Substitutions in a minibinder against an MqsR family toxin

The binder covers a patch of strands on a type II toxin-antitoxin system MqsR family toxin, together with the loops and helical residues around it. This surface mixes exposed methionine, isoleucine and glycine with polar and charged side chains.

Target sequence: MVNPDSSVEQTRDVPAYALERICELARNGKVIYGGRRVELDIQENFQMSQEEVCQCIASLDPSHFRHSKLYPGRPKWMDVYCRAWAVDGQTHDLYIKLMLGQNVMTVTLCSFHWQR

Starting binder, 93 residues: QRLFFNLFSEEQAEEFIREAAKEASPGAILAQMYYKNGVYVFLYVARGERREIRLKSQEDADRLHDYYIAYEMGELSAEEVLRKIREVKRRNQ

Predicted structure:
Amino acid sequence: MVNPDSSVEQTRDVPAYALERICELARNGKVIYGGRRVELDIQENFQMSQEEVCQCIASLDPSHFRHSKLYPGRPKWMDVYCRAWAVDGQTHDLYIKLMLGQNVMTVTLCSFHWQR
Amino acid sequence: QRLFFNLFSEEQAEEFIREAAKEASPGAILAQMYYKNGVYVFLYVARGERREIRLKSQEDADRLHDYYIAYEMGELSAEEVLRKIREVKRRNQ
């Protein structure tokens, strides 16, 4: 059962997707941005190319994992990673939310921005 | 100033589709978008056939991107997303 109560966000401490597969896809450039907000956040906060975003994702390790989320009305879990990231000599926490797409051939990037 | 999500060059989009098609199941829909010469192009493979749609507006490009993401997220089936793609194609003929 994907969403038994569509008004309630669920959280788990276990990833929905194998990190090895996520990193493999990212190393091969197979990351798509899940919406315009993600693209704007990357552009406004980091000015990173898609290649640089892929390199960032490809270097994730298990210590970066925070939790997995299932949003109301959505059929798939999204894995959340947080990691230290340096821009212009300053290091802050980066919030990354992602999933493997329906065909398991891409990483769909759902969030990529500074953690609040 | 125009903003566009996940923009690939024509070459990058073609390579993405070619490489992904090698591993995809027969029922999978594969898509990528690029911008060339003032036109958005939605490149996709369905049922083993490669097709493209030249789009007259950014609004329709955004629509197709959103539909494809919904398919990738499991919110739309392959049949449902193909129906929506065909509707946009008809509007852009």

Every statement about binding here rests on computed assessments of predicted structures, and nothing is measured. Target residues are labelled as such, and all others belong to the binder.

At the start, the binder's second helix lays H65, I69, E72 and M73 against the patch. Its first helix brings F16 to target T106 and E23 to target M105, while an early loop reaches target Y33 and E39.

Trial 1 makes I29M/E72I. Loop residue I29 only grazes target N103, whereas E72 packs against target G101 and hydrogen bonds to target N103, T106 and the Q102 backbone. Binding is evaluated for the pair, which is predicted to hurt it badly. The variant cannot be placed reliably on the target. Isoleucine cannot make glutamate's side-chain hydrogen bonds, and its branching near the backbone may fit poorly here, though I29M could share the blame. The starting design stays.

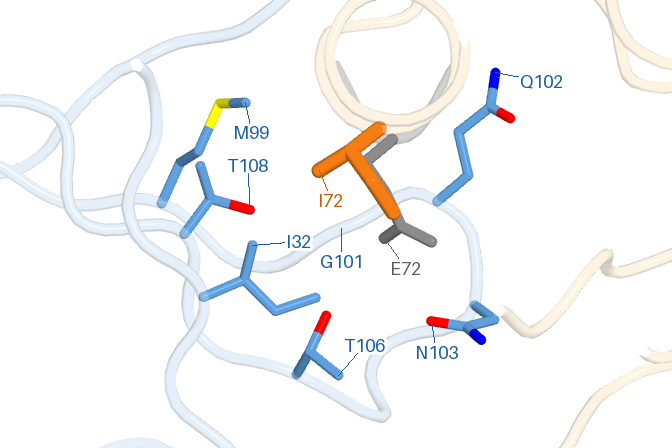
E72I near target I32, G101, Q102, N103 and T106, with the old side chain gray, the new one orange and target residues blue. Dashes in these pictures mark polar contacts in a single prediction; the description keeps to bonds found in a majority of the models.

Trial 2 makes F5Y/F8D in the early loop. F5 rests on target E39 and forms a backbone hydrogen bond to it, while F8 brushes target Q50. Considered together, the substitutions tend to worsen predicted binding and are dropped. No dependable pose emerges. One possibility is that a small, charged aspartate unsettles a loop that the phenylalanine ring supports.

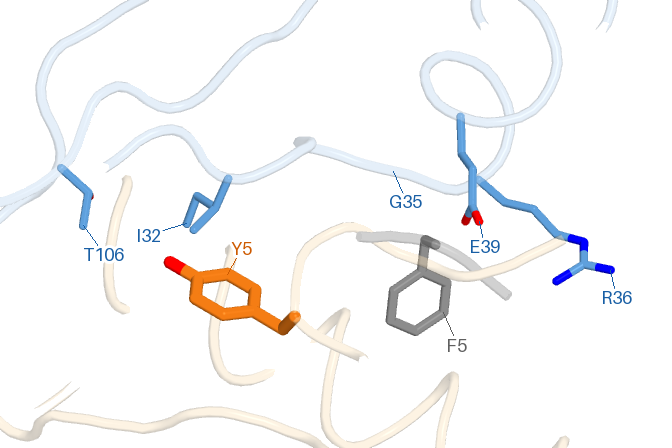
F5Y, laid onto the earlier design's pose, near target I32, G35, R36 and E39.

Trial 3 makes F5Y/E75F. F5 again starts against target E39, and E75, in the loop after the second helix, forms a salt bridge with target R74 and touches target P75. Carrying both substitutions, the binder is predicted to be far stronger than the starting design, and it becomes the best design so far.

Y5 keeps the backbone bond and spreads across target Y33, G35, R36 and E39. F75 gives up the salt bridge to lie against target R74 and P75, plausibly because arginine and proline both offer good surfaces for a ring. Elsewhere, E19 pairs with target K30, A28 meets target N103 and L30 meets target M105, while I69 leaves target I32. The gain cannot be divided between the two substitutions.

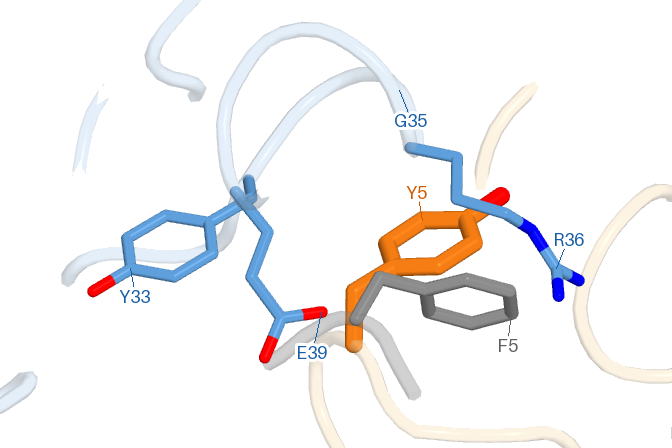
F5Y beside target Y33, G35, R36 and E39.

Trial 4 makes F16H/M73K, one in each of the two contacting helices. F16 lies against target K30 and T106, and M73 against target G34 and M99. Incorporating the pair is expected to reduce affinity sharply, so it is not kept. The complex has no trustworthy arrangement. Both substitutions make a nonpolar contact more polar, and burying a lysine charge beside target M99 may be especially costly.

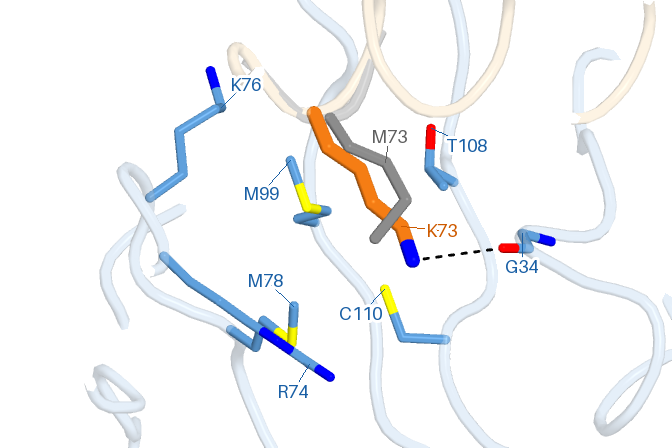
M73K among target G34, M78, M99, T108 and C110.

Trial 5 makes Y71E/E72Y in the second helix. Y71 leans on target Q102 and hydrogen bonds to target N103. E72 now touches target I32 and has hydrogen bonds with target K76, Q102 and T106. With these substitutions, the modelled binder grips the target far worse, and both are discarded. Its position is uncertain, but the loss of a ring at 71 or crowding by one at 72 could be responsible.

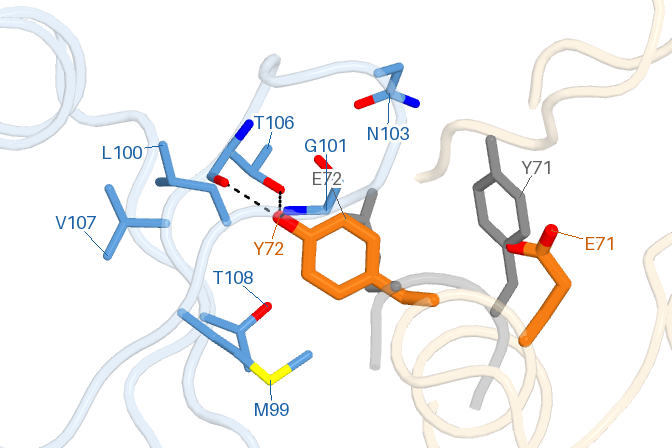
Y71E/E72Y near target M99, G101, N103 and T106.

Trial 6 makes E23D/M73F. E23 contacts target M105 from the first helix, and M73 sits against target G34 and M99. Evaluation of this pair predicts a large loss of binding, and it is set aside. D23 still touches target M105, and F73 keeps methionine's partners while adding target M78, T108 and C110. E72 loses its backbone hydrogen bond to target K76, which may reflect a shift of the helix, but the contacts do not explain so large a drop.

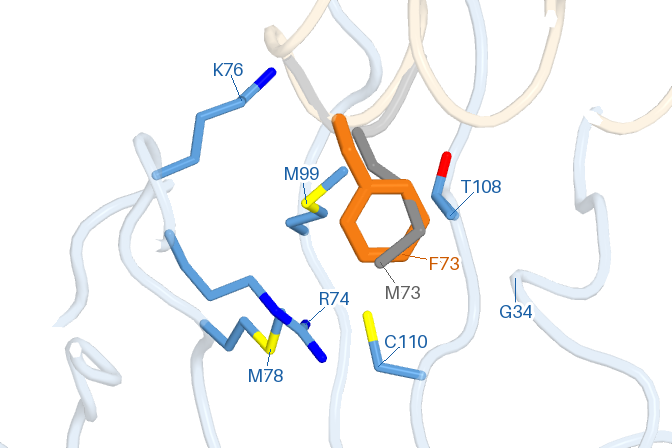
M73F with target G34, K76, M78, M99, T108 and C110.

Trial 7 makes Y71F/E72Q. The old residues supply hydrogen bonds, Y71 to target N103 and E72 to target K76, Q102 and T106. Considered as a pair, the substitutions tend to worsen computed binding greatly, and neither is retained. No convincing pose is found, although both side chains keep roughly their shape. The missing tyrosine hydroxyl or the switch from carboxylate to amide may disturb the local hydrogen bonding.

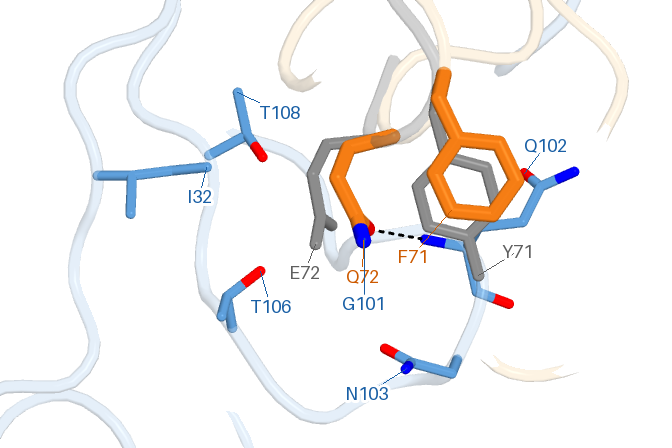
Y71F/E72Q beside target I32, Q102, N103 and T106.

Trial 8 makes N6L/F8I in the early loop. N6 nestles against target I32 and Y33 and hydrogen bonds to the latter's backbone, while F8 skims target V31 and Q50. Carrying these substitutions, the binder is predicted to be much weaker than the best design so far, which stands. The variant lacks a reliable pose. Leucine cannot replace the hydrogen bond of an asparagine side chain, and losing the ring at 8 may also matter.

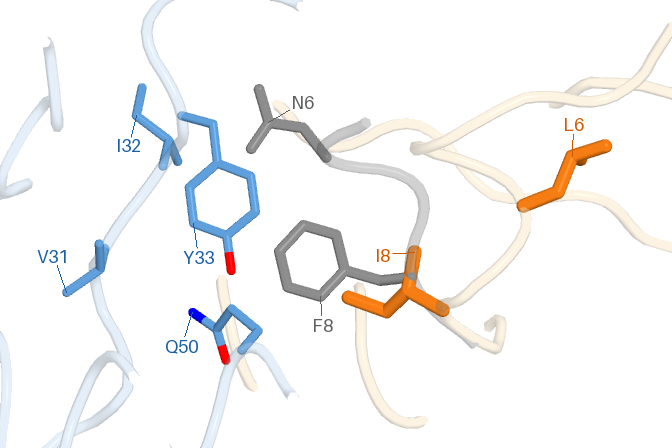
N6L/F8I, laid onto the earlier design's pose, with target V31, I32, Y33 and Q50.

Trial 9 makes F8I/A28E. F8 has only light contact with target V31 and Q50, and loop residue A28 sits against target N103. Incorporating both is predicted to cut affinity severely, and they are dropped. Again the binder's placement is unresolved. Glutamate may be too large for alanine's space, but all three variants that replace F8 fare worse, suggesting that this ring matters more than its target contacts imply.

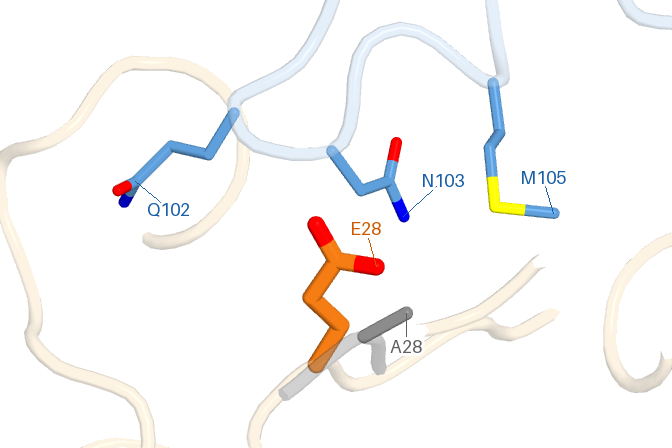
A28E near target Q102, N103 and M105.

Trial 10 makes A24L/E72L. A24, just past the first helix, scarcely reaches target M105. E72 touches target I32 and hydrogen bonds with target K76, Q102 and T106. With the two leucines, the binder is predicted to grip better, and this becomes the best design so far.

L72 packs against target I32 and G101 and forms a backbone-to-backbone hydrogen bond with target Q102. L24 only brushes target N103 and M105. New polar links join E23 to target R21, Y68 to target N103 and Y71 to target Q102, while F16 leaves target T106 and E19 parts from target K30. Position 72 evidently does not require a charge. Leucine may suit the helix and the nonpolar target I32 better than isoleucine, tyrosine or glutamine do, although each comes with a different second substitution.

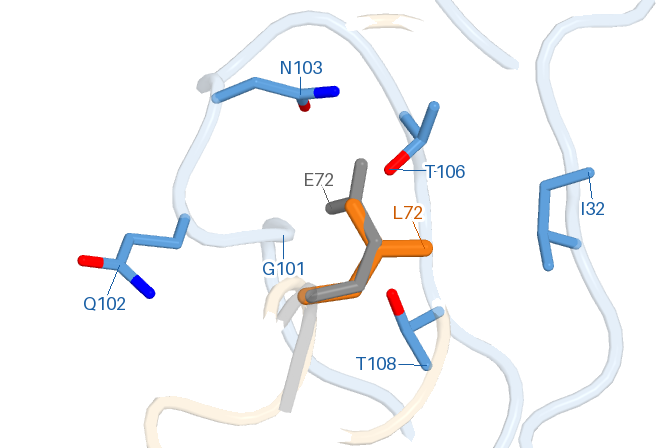
E72L among target I32, G101, Q102, N103 and T106.

Trial 11 makes L30F/R50A. L30, on the first strand, grazes target N103 and M105, and R50, on the third, has no lasting target contact. Binding is evaluated for the pair, which helps it in the prediction, so both are carried forward. F30 settles onto target M105, while A50 makes no steady contact. F8 gains target I32, F16 gains target G29, and the salt bridge from E19 to target K30 returns as that from E23 to target R21 goes. Aromatic rings pack well on methionine, a plausible reason for the gain, though R50A may contribute indirectly.

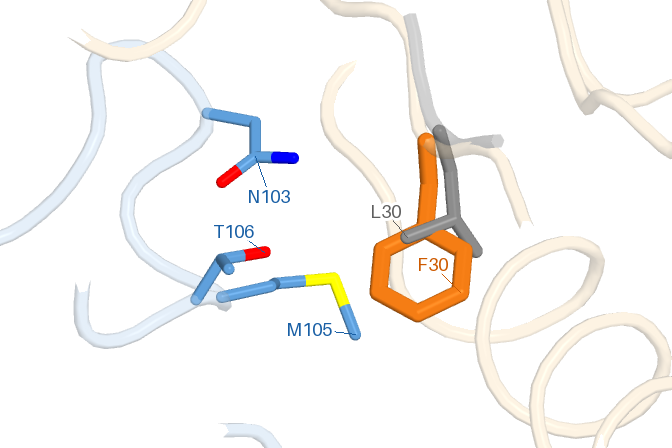
L30F beside target N103, M105 and T106.

Trial 12 makes R2K/E19D. Loop residue R2 lies near the like charge of target R36, and E19 pairs with target K30 from the first helix. Considered together, these tend to leave predicted binding alone, and the best design so far stays. K2 has no steady contact, and D19 keeps the salt bridge. The flexible target lysine apparently accommodates a shorter acid, and easing the repulsion at position 2 brings no evident net benefit.

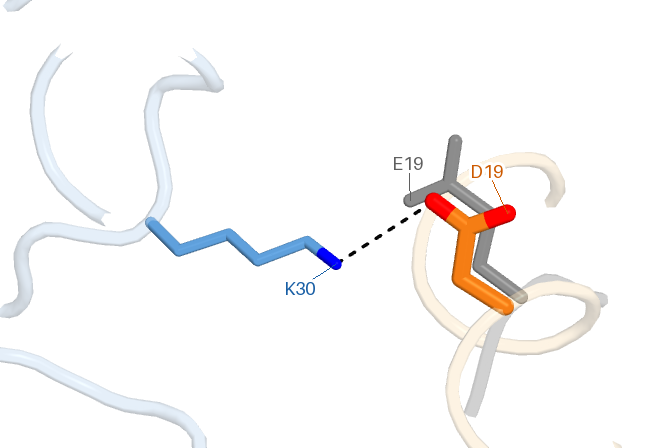
E19D with target K30.

Trial 13 makes I69Q/G74H. I69 covers target G34 from the second helix, and G74, just beyond that helix, lightly touches target P75, K76 and Q102. Carrying the pair, the binder is expected to be far weaker than the best design so far, and neither is kept.

Q69 hydrogen bonds to target E39 and the target Y33 backbone and contacts target G34 and G35. H74 packs against target P75, K76 and M99. D62 gains a salt bridge with target R36, but Y5 trades its hold on target G35 and R36 for target Q43. The new polar contacts may not repay that rearrangement or the cost of stripping water from glutamine.

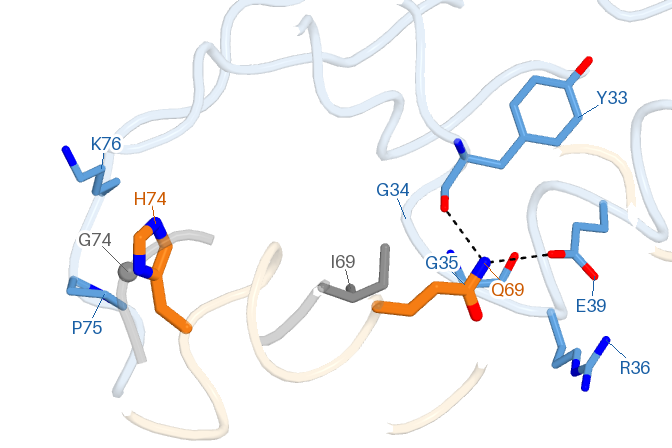
I69Q/G74H with target Y33, G34, G35, E39, P75 and K76.

Trial 14 makes F30H/Y68S. F30 rests on target M105, and Y68, in the second helix, hydrogen bonds to target N103. With these substitutions, the modelled grip is about the same, and they are not adopted. S68 loses steady contact, but H30 now hydrogen bonds to target N103, perhaps compensating. M73 also gains target T108, while F8 loses target Q50 and L72 loses target T106.

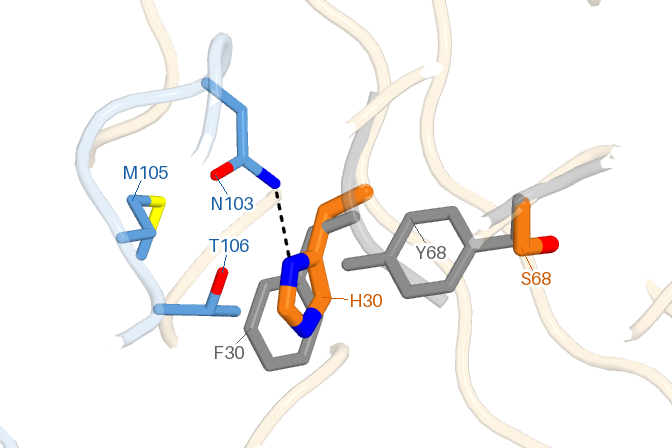
F30H/Y68S near target N103, M105 and T106.

Trial 15 makes G74N/L76Q in the loop after the second helix. G74 skims target P75, K76 and Q102, and L76 bonds through its backbone to target Q102. Incorporating the pair is not expected to alter affinity, so the best design so far is unchanged. N74 packs against the residues that glycine only skims, without apparent gain. Q76 keeps the backbone bond, which probably depends little on the side chain.

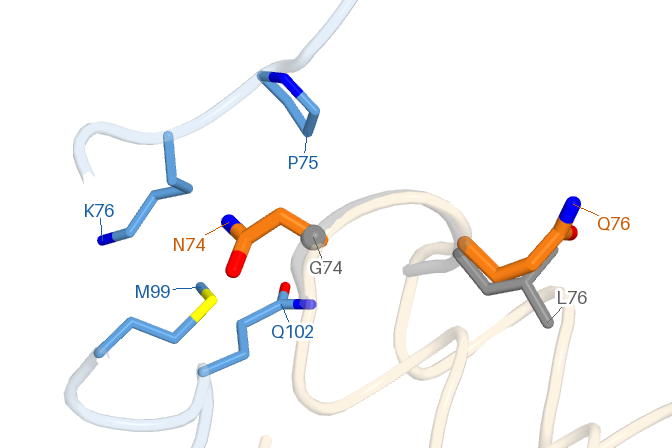
G74N/L76Q beside target P75, K76, M99 and Q102.

Trial 16 makes Y5R/Y71L. Y5 spans target Y33, G35, R36 and E39 and hydrogen bonds to the target R36 backbone. Y71 lies on target Q102 and N103, with a backbone bond to the former. Evaluation predicts that the pair hurts binding, and it is dropped. R5 hardly reaches target E39, L71 keeps only its packing against target Q102, and L72 loses target G101 and its backbone bond with target Q102. New contacts from L24, I29 and M73 seem not to compensate. Repulsion between R5 and target R36, or a looser hold around target Q102, could account for the loss.

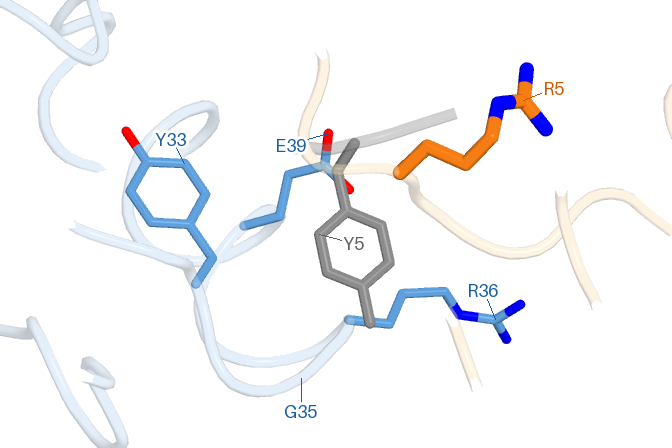
Y5R near target Y33, G35, R36 and E39.

Trial 17 makes I69S/G74K. I69 packs against target G34, and G74 sits at the edge of target P75, K76 and Q102. Considered together, the substitutions tend to worsen predicted binding greatly and are discarded. There is no reliable pose to inspect. Serine may leave target G34 uncovered, and lysine may be repelled by target K76.

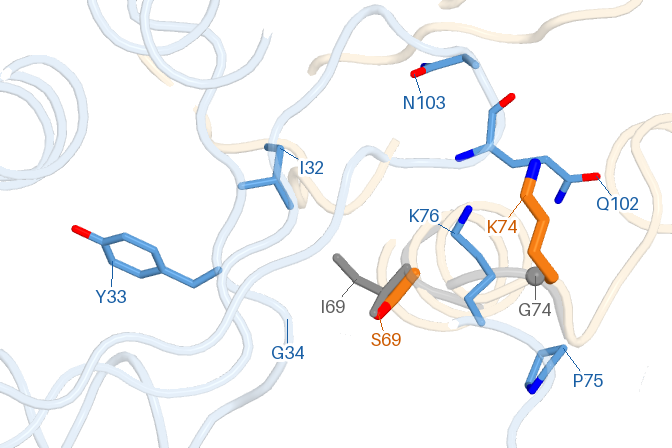
I69S/G74K, laid onto the earlier design's pose, near target G34, P75, K76 and Q102.

Trial 18 makes Y5Q/M73F. Y5 covers target Y33, G35, R36 and E39, and M73 touches target M99. Carrying both substitutions, the binder is predicted to be about as strong as the best design so far, which is retained. Q5 only grazes target R36 and E39, while F73 reaches target G34, M78, M99, T108 and C110. Wider packing at 73 may offset the loss at 5, or both effects may be small. The drop in trial 6 could therefore stem from E23D or from that design's different surroundings, including E72.

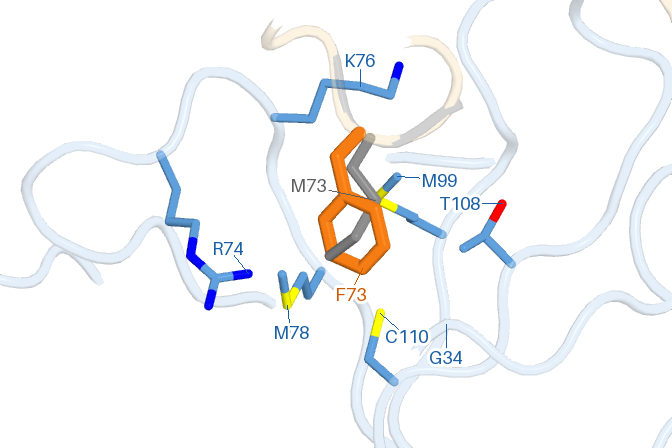
M73F among target G34, M78, M99, T108 and C110.

The best design overall comes from trial 11 and carries F5Y/A24L/L30F/R50A/E72L/E75F. It is predicted to bind far better than the start, and its interface is modelled with confidence.

Final sequence: QRLFYNLFSEEQAEEFIREAAKELSPGAIFAQMYYKNGVYVFLYVARGEAREIRLKSQEDADRLHDYYIAYLMGFLSAEEVLRKIREVKRRNQ

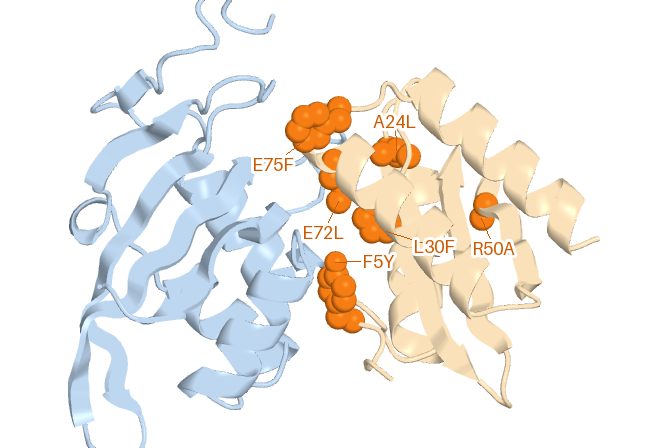
The whole final complex, with the target pale blue, the binder pale orange and side chains that differ from the start as orange spheres.

Because the substitutions all come in pairs, preferences at single positions are inferences. The predictions favor a nonpolar face on the second helix, with I69 over target G34, L72 against target I32, G101 and T106, and methionine or possibly phenylalanine at 73 against target M99. Around it they favor rings: Y5 beside target Y33 and R36, F8 at target I32, F16 at target G29 and K30, F30 on target M105, Y71 along target Q102 and N103, and F75 on target R74 and P75. Polar support comes from N6 bonding to the target Y33 backbone, an acid at 19 facing target K30, a hydrogen bond to target N103 from position 68 or 30, and backbone bonds to target Q102.

The predictions disfavor variants that replace F8 or Y71, put polar residues at 16 or 69, or bring a positive charge to 5, 73 or 74. At 72 they favor leucine over the other replacements tried, so hydrophobicity alone seems insufficient. Extra contacts are likewise no assurance of better predicted binding, particularly when they displace existing ones.